# Side chains and fit: a minibinder against methylenetetrahydrofolate reductase

The binder covers a surface of helices, loops and a few strand residues on methylenetetrahydrofolate reductase, an enzyme of folate metabolism.

Target sequence: MSTEAVARIRLEVFPSADLLTQLPAAFDITGSVSVTCLPHHGPARTVAASVNLASLGYHTVPHLAARSITGEAELHSLLLQLQEAGVSELFLVAGDRRTPAGPYSWSGELLEAVNAYSPDFSIGIAGYPEGHPQLSREQLSSSLLTKAPLASSVVTQMCFSAEAITRYLRSIREAGIELPVWVGVPGPVSIRKLVSLGARLGVGRSLKLARGTGMAGALWRGDDFLSYDSGRLIREVHQELAGDPLFAGFHVYTFNDLGRMRGLLDDLRTLQPTAALAPGSTSIPLFPAKI

Starting 78-residue minibinder: MKFSKYFKPEAREELIKFLDALEKFFEGIGNEKALKLVKLLKDDGDFSFDKFVEVLLNEKNRNSFIYMVYQAMQEGKF

Predicted structure:
């Protein structure tokens, strides 16, 4: 039986009190981890979490939102902290603050400012296979083409359709973009977890019942209700895109449900016919080579 | 009553509050598709656990719900 190509996996997480203990239990410390921001956090908390994860060994990709950065002095302070921790890759987004906190109103401006600070960062920019509720397809295409010369990769918004992802990769190639694409997919999150997280954020942090995981336990009597089948989507996308030069791997939106994520990663590993890849392999493994 | 065993009785009010918060958020950003789903989940003000789960048994509704919660969690960062 021939060895099949393997896709890389990057996990997106948000800062939390137990992230540093829970993530290594689910995902090898040589793996790639993207760190996003919750609404009540600022960029400093994302950077601090990223520094801590990088110190454990992770290839860490912090998110920076242009509209959340108050000025050049703050940007340089954040970038210096990241450089000192050995962080070399960033994901730059506009952010959705109605009024920018400082001089950066969209990711293109932030991208130029980061490149002016140091050209050595690898920069990911957003892609939207299924569109954007606020921007036209023309606006999305123009934005992507403008940013591409300074970018190193595209990270797509969460997508649920292998067909939409495949069409998207074709369309950006036809537009002349040669950037590798991290395909954004949902993690195996349960409805229980989604309600718990949404209640903490959507009802407001001041409500006691919305704080912490206790609300989820108070609402549900079981754990595994209606989880998303990430494995099916990942296999469908991989079947379509293995060997595509624009396909970098999967960016998995975990919602910090790291126990379910570990289960998915174990399931995907058992479906690979290859032995563990040797360190320094040119193949793109689903998991880091070290086990 | 098929799905009520998965919920404590106190959850009714908290789920209604959660759905109201989602509705307010998506009204604020003008997302009509998300608002339609929230209204289905609330059963137009006649909330029941059975209806809530039945709506989410549909894969497209579940996918939309996952995306909606992510958007609310990130305040629409993408």
């Amino acid at each position: 039986m021939s060895t099949e190509a393997v896709a890389r996996i990057r996990l997106e997480v948000f800062p939390s009190a137990d992230l540093l203990t829970q993530l290594p239990a689910a995902f090898d410390i040589t793996g790639s981890v993207s760190v996003t921001c919750l609404p009540h956090h600022g960029p400093a908390r994302t950077v601090a979490a990223s520094v801590n994860l990088a110190s454990l060994g992770y290839h860490t990709v912090p998110h920076l939102a242009a509209r959340s950065i108050t000025g050049e002095a703050e940007l340089h302070s954040l970038l210096l902290q990241l450089q000192e921790a050995g962080v070399s890759e960033l994901f730059l987004v506009a952010g959705d603050r109605r009024t920018p906190a400082g001089p950066y109103s969209w990711s293109g401006e932030l991208l130029e400012a980061v490149n002016a600070y140091s050209p050595d960062f690898s920069i990911g920019i957003a892609g939207y296979p299924e569109g954007h509720p606020q921007l036209s397809r023309e606006q999305l295409s123009s934005s992507l083409l403008t940013k591409a010369p300074l970018a190193s990769s595209v990270v797509t918004q969460m997508c649920f359709s292998a067909e939409a992802i495949t069409r998207y990769l074709r369309s950006i190639r036809e537009a002349g973009i040669e950037l590798p694409v991290w395909v954004g997919v949902p993690g195996p999150v349960s409805i229980r977890k989604l309600v718990s997280l949404g209640a903490r954020l959507g009802v407001g942090r001041s409500l006691k019942l919305a704080r912490g995981t206790g609300m989820a336990g108070a609402l549900w009597r079981g754990d595994d209700f209606l989880s998303y089948d990430s494995g099916r989507l990942i296999r469908e996308v991989h079947q379509e895109l293995a060997g595509d030069p624009l396909f970098a791997g999967f960016h998995v939106y975990t919602f910090n449900d790291l126990g379910r994520m570990r289960g998915l990663l174990d399931d995907l590993r058992t479906l690979q016919p290859t032995a563990a890849l040797a360190p320094g392999s040119t193949s793109i493994p689903l998991f880091p080579a070290k086990i | 009553m098929k799905f009520s065993k998965y919920f404590k009785p106190e959850a009714r009010e908290e789920l209604i509050k959660f759905l109201d918060a989602l509705e307010k958020f998506f009204e604020g950003i003008g997302n009509e598709k998300a608002l339609k789903l929230v209204k289905l989940l609330k059963d137009d003000g006649d909330f029941s656990f059975d209806k809530f789960v039945e709506v989410l048994l549909n894969e497209k509704n579940r996918n939309s719900f996952i995306y909606m919660v992510y958007q609310a969690m990130q305040e629409g960062k993408f």

All structures and binding outcomes here are computed, not measured. Each variant is compared with the parent, the best design so far. Residues belong to the binder unless marked as the target's.

## 1. Glu14→Trp + Asn31→Tyr

Should this variant bind the target worse than the starting design?

Result: No, it is predicted to bind better, and it becomes the parent. In helix 1, Glu14 lies against target Leu209 and Leu219, whereas tryptophan meets target Val195. Loop residue 31, previously without a stable partner, reaches target Pro133. Both rings plausibly cover nonpolar surface, outweighing a lost hydrogen bond between Gln74 and target Thr36.

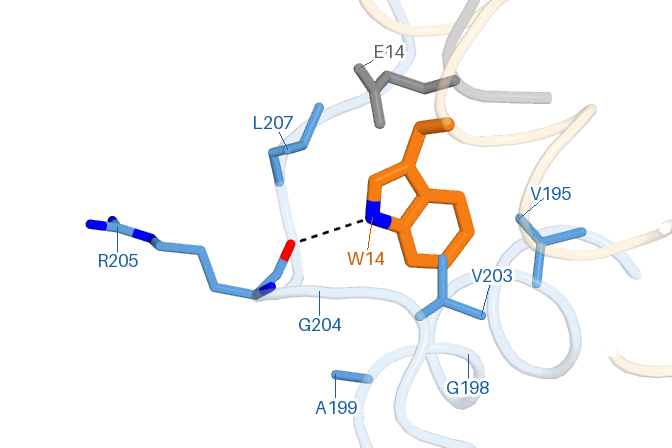
Glu14→Trp near target Val195 and Leu207, with the old side chain gray, the new one orange and target residues blue. These views use one predicted model apiece and draw its polar contacts as dashes; some don't hold up in repeat predictions, and the text doesn't count them.

## 2. Trp14→Ile + Arg62→His

How does predicted affinity respond to this pair?

Result: It falls sharply. In the parent, Trp14 touches target Val195, and Arg62 in helix 4 rests on target Ile191 and Leu226. Shorter side chains may not reach these partners, but the variant has no reliable pose to confirm this.

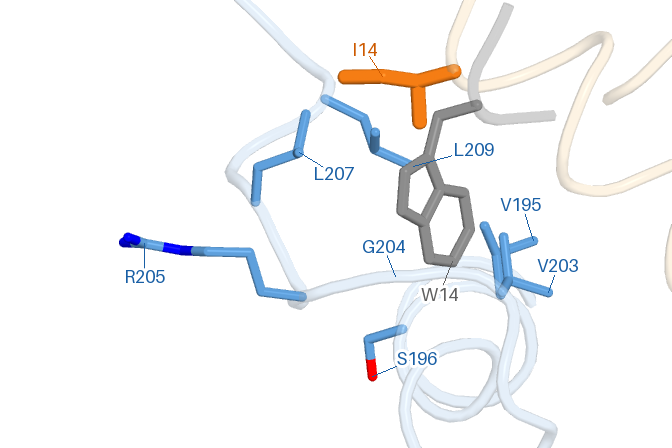
Trp14→Ile overlaid on the parent's pose, near target Val195 and Leu207.

## 3. Ala11→Leu + Ala72→Glu

True or false: this variant binds less well than the parent.

Result: True, predicted binding is far weaker. Neither alanine, in helices 1 and 4 respectively, steadily touches the target in the parent, and the variant cannot be placed with confidence. The contacts do not explain the loss.

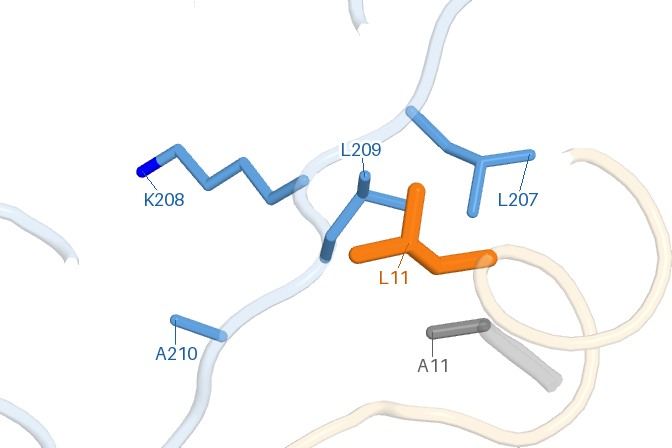
Ala11→Leu overlaid on the parent's pose, near target Leu207 and Leu209.

## 4. Tyr31→Ile + Ala72→Phe

Does this variant gain or lose affinity?

Result: Neither; predicted affinity is roughly conserved, and the parent stays. Isoleucine keeps the contact with target Pro133, while Phe72 reaches target Gly198 and Gly202. Added contact does not guarantee a better design.

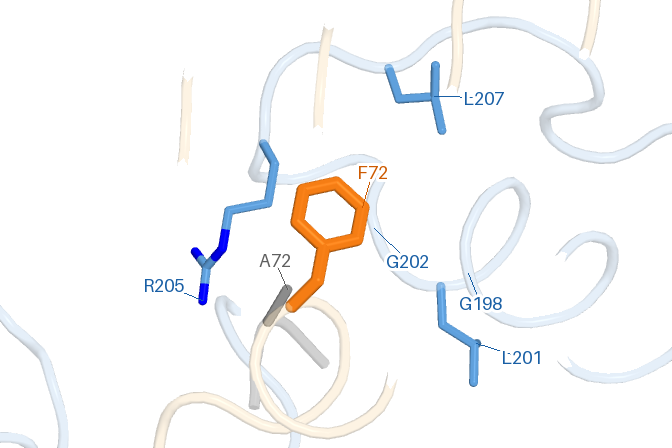
Ala72→Phe beside target Gly198, Leu201 and Gly202.

## 5. Gln74→Met + Glu75→Ala

Should we expect weaker binding from these helix 4 changes?

Result: No, predicted binding improves, and this variant becomes the parent. Gln74 only grazes the target, whereas methionine settles against target Thr36. Ala75 still touches target Asp96 but removes a negative charge beside it, probably easing repulsion. Met1 also gains contacts with target Met215, Ala216 and Leu219. Neither change can be credited alone.

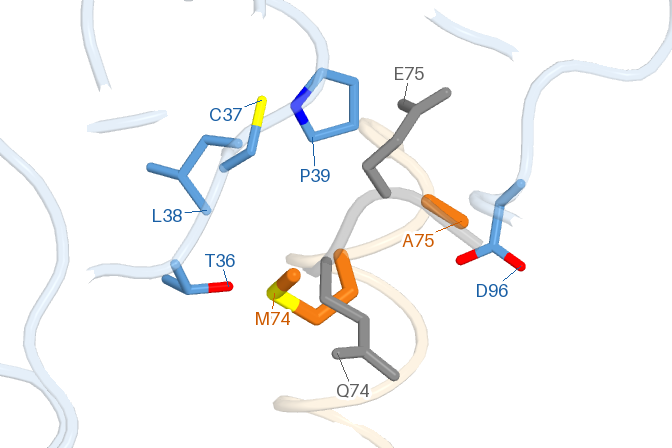
Gln74→Met + Glu75→Ala near target Thr36 and Asp96, with the old binder overlaid on the new pose.

## 6. Lys5→Glu + Met73→Tyr

What happens to predicted affinity with these changes?

Result: It holds about steady, and the parent is kept. Loop residue 5 only brushes target Arg211 with either charge. In helix 4, Tyr73 retains target Leu38 and Leu197 while trading target Leu201 and Phe255 for Phe14, apparently an even hydrophobic exchange.

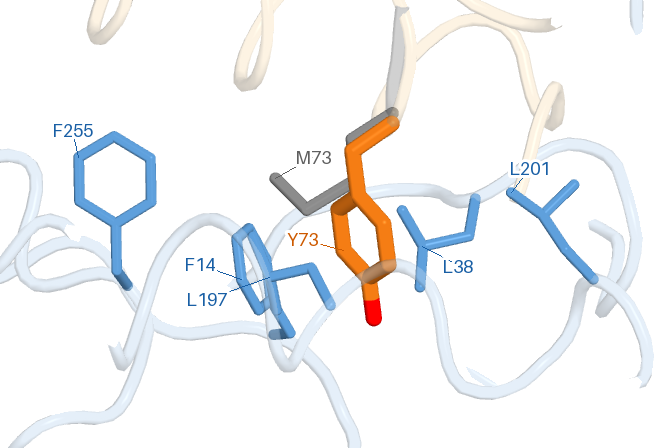
Met73→Tyr among target Phe14, Leu38 and Leu197.

## 7. Phe18→Gln + Tyr67→Gln

True or false: this variant no longer binds as well as the parent.

Result: False, it is predicted to bind about as well, though it is not carried forward. Position 18 in helix 1 gives up target Val195 and Gly198. Position 67 in helix 4 loses target Gln157 but keeps target Phe160. Neither ring seems essential.

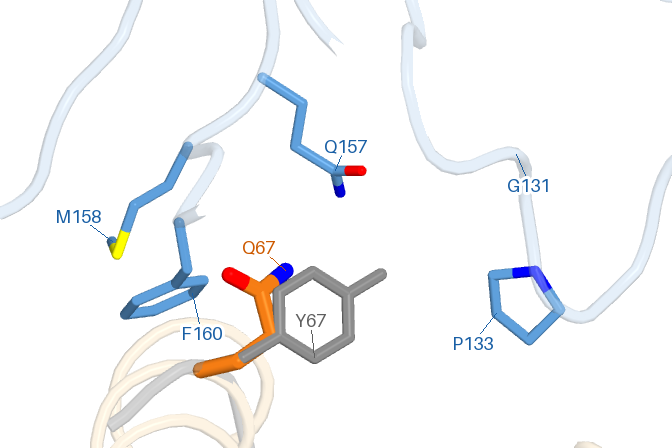
Tyr67→Gln beside target Gln157 and Phe160.

## 8. Lys5→Arg + Phe18→His

Is affinity gained or lost here?

Result: Much predicted affinity is lost, and no dependable pose emerges. The parent's Lys5 hardly reaches target Arg211, and the contacts of Phe18 with target Val195 and Gly198 appear dispensable in variant 7. The contacts leave this drop unexplained.

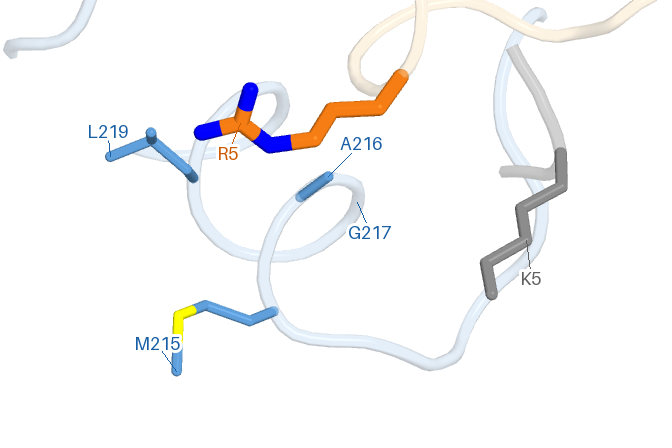
Lys5→Arg overlaid on the parent's pose, near target Met215 and Ala216.

## 9. Leu57→Phe + Arg62→Phe

Should this variant bind worse than the parent?

Result: Yes, it is predicted to bind far worse. Both positions keep their partners, while Phe57 in helix 3 adds target Ile191 and Phe62 adds target Leu194, Ser227 and Tyr228. However, the binder shifts and Met1 loses its contacts. The two rings may fit only at the expense of the wider interface.

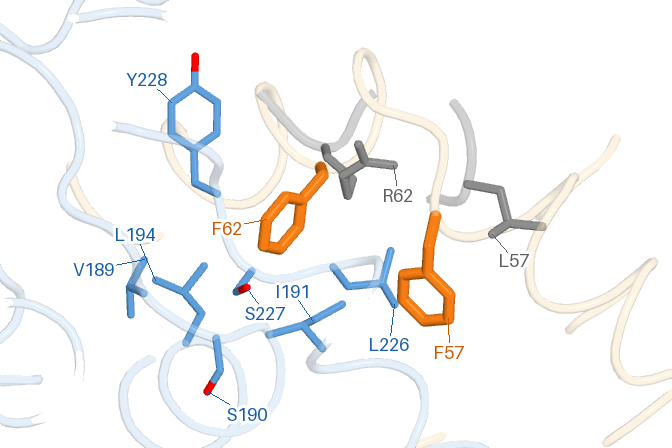
Leu57→Phe + Arg62→Phe around target Ile191, Leu226 and Tyr228.

## 10. Lys8→Ser + Tyr67→Gln

How does this pair affect predicted affinity?

Result: It stays about level, and the parent remains. Loop residue 8 loses a backbone hydrogen bond to target Leu209 and contact with target Ala210, meeting target Arg211 instead. Gln67 again keeps target Phe160. A new hydrogen bond from Arg62 to the backbone of target Ser227 may help compensate.

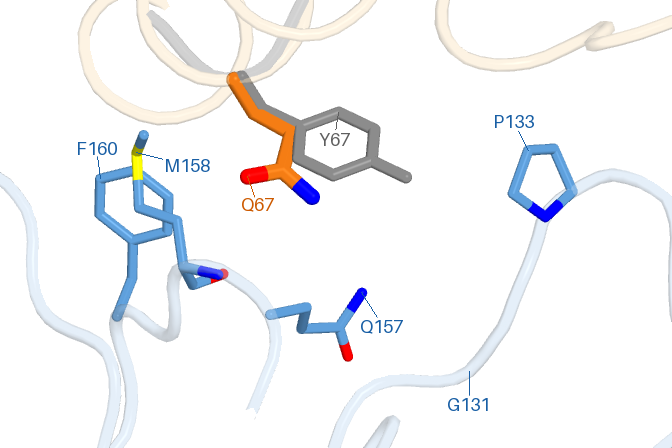
Tyr67→Gln near target Gln157, Met158 and Phe160.

## 11. Tyr6→Glu + Tyr67→Gln

True or false: these changes weaken binding.

Result: True, predicted binding is weaker. Loop residue Tyr6 lies across target Thr213, Gly214 and Ala216. Glutamate loses this packing, and its backbone hydrogen bond moves from target Arg211 to Arg221. The binder shifts and Met1 detaches, while Gln67 retains target Phe160. Since variants 7 and 10 tolerate Gln67, Glu6 is the likelier cause.

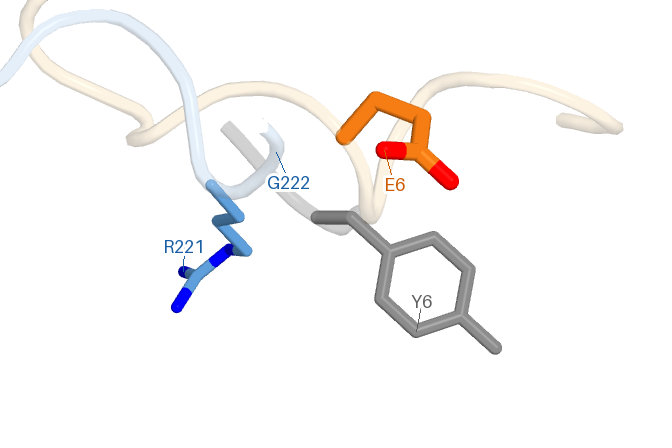
Tyr6→Glu near target Arg221 and Gly222, with the old binder overlaid on the new pose.

## 12. Leu56→Lys + Ile66→Gly

Does the binder gain or lose affinity with this pair?

Result: It loses predicted affinity heavily and has no trustworthy pose. Leu56 in helix 3 touches target Ile191, and Ile66 in helix 4 nestles among target Phe160, Val189, Leu194, Tyr228 and Phe255. Glycine would probably empty that pocket and loosen the helix, while lysine brings charge to nonpolar surface.

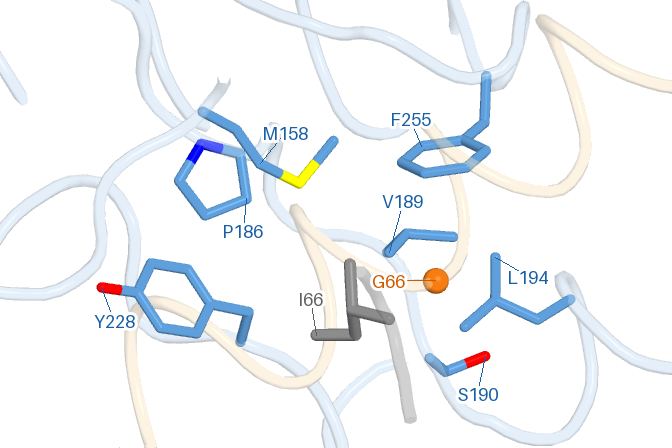
Ile66→Gly overlaid on the parent's pose, among target Val189, Leu194 and Phe255.

## 13. Leu57→Ser + Ile66→Lys

Would this variant be expected to bind worse than the parent?

Result: Yes, predicted binding is far worse, and the pose is uncertain. Serine may be too small and polar to replace Leu57 against target Leu226. Lysine would probably bury a charge in the hydrophobic pocket that Ile66 fills.

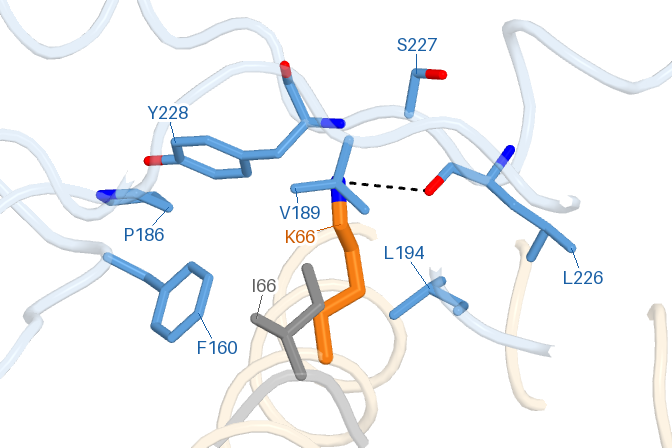
Ile66→Lys near target Phe160, Val189 and Tyr228.

## 14. Phe52→Tyr + Tyr70→Met

What is the effect on predicted affinity?

Result: It drops steeply, leaving no convincing pose. Phe52 in helix 3 contacts target Ile191 and Trp220, where an added hydroxyl may fit poorly. Tyr70 in helix 4 hydrogen-bonds to target Glu12 and sits against target Gln157, Met158, Tyr253 and Phe255. Methionine offers neither its hydroxyl nor its ring. Either change could be responsible.

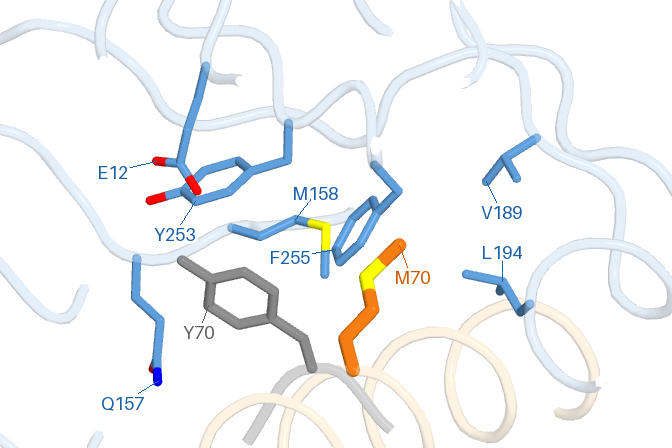
Tyr70→Met near target Glu12, Tyr253 and Phe255.

## 15. Phe18→Tyr + Arg62→Lys

True or false: this variant binds less tightly than the parent.

Result: True, predicted binding is much weaker, with no reliable placement. Phe18 normally meets target Val195 and Gly198, and Arg62 meets target Ile191 and Leu226. Every variant replacing Arg62 fares badly, suggesting that arginine suits this spot, but each also carries a second change.

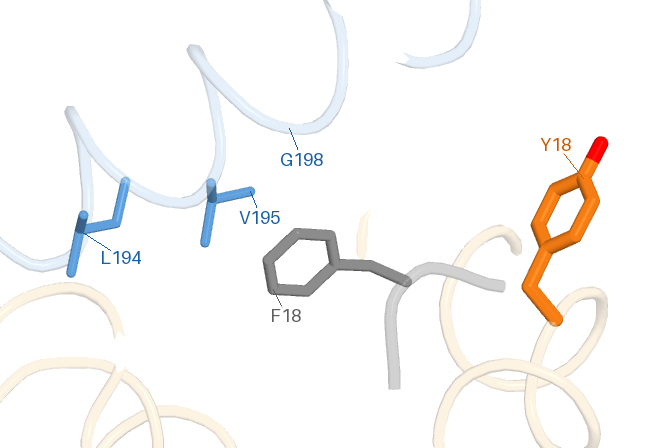
Phe18→Tyr overlaid on the parent's pose, beside target Val195 and Gly198.

## 16. Trp14→Tyr + Ile66→Asp

Is affinity gained or lost relative to the parent?

Result: The predicted loss is large, and the pose is unresolved. In this parent, Trp14 spans target Gly198, Ala199, Val203 and Leu207, which tyrosine may cover less fully. Aspartate would put a charge in the nonpolar pocket around Ile66, probably at a high cost.

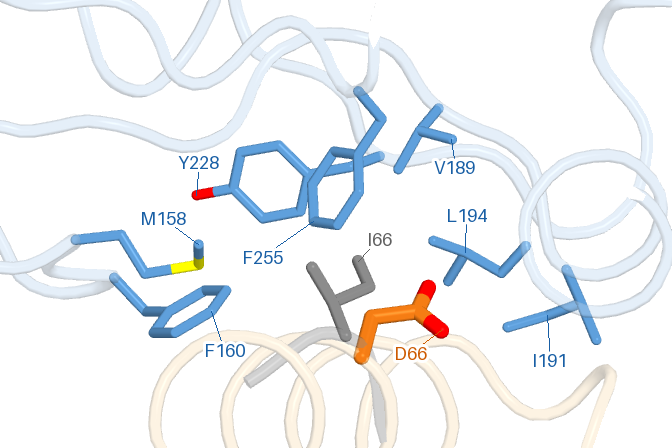
Ile66→Asp overlaid on the parent's pose, among target Phe160, Leu194 and Phe255.

## The best design

Variant 5 is the best overall, carrying Glu14→Trp + Asn31→Tyr + Gln74→Met + Glu75→Ala. It is predicted to bind far better than the start, with a confidently modelled interface.

Final sequence: MKFSKYFKPEAREWLIKFLDALEKFFEGIGYEKALKLVKLLKDDGDFSFDKFVEVLLNEKNRNSFIYMVYQAMMAGKF

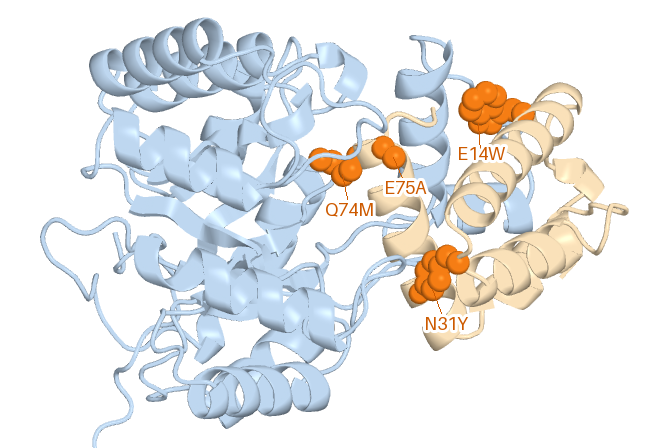
The final complex, with the target pale blue, the binder pale orange and side chains that differ from the start as orange spheres.

## What this target wants

The predictions favor a largely hydrophobic interface centred on helix 4. Ile66 fills the pocket by target Phe160 and Phe255, Tyr70 supplies a ring and a hydrogen bond to target Glu12, and Arg62 joins nonpolar Phe52, Leu56 and Leu57 over target Ile191 and Leu226.

Around this core, they favor aromatic residues at 6 and 14, tyrosine or isoleucine at 31, methionine at 74, and a small neutral residue at 75 beside target Asp96. Positions 67 and 73 allow some variety.

They disfavor designs with charge or glycine at 66, polar residues on helix 3's contact face, glutamate at 6, or replacements for Arg62 or Tyr70. Because the changes come in pairs, each single-position preference remains an inference.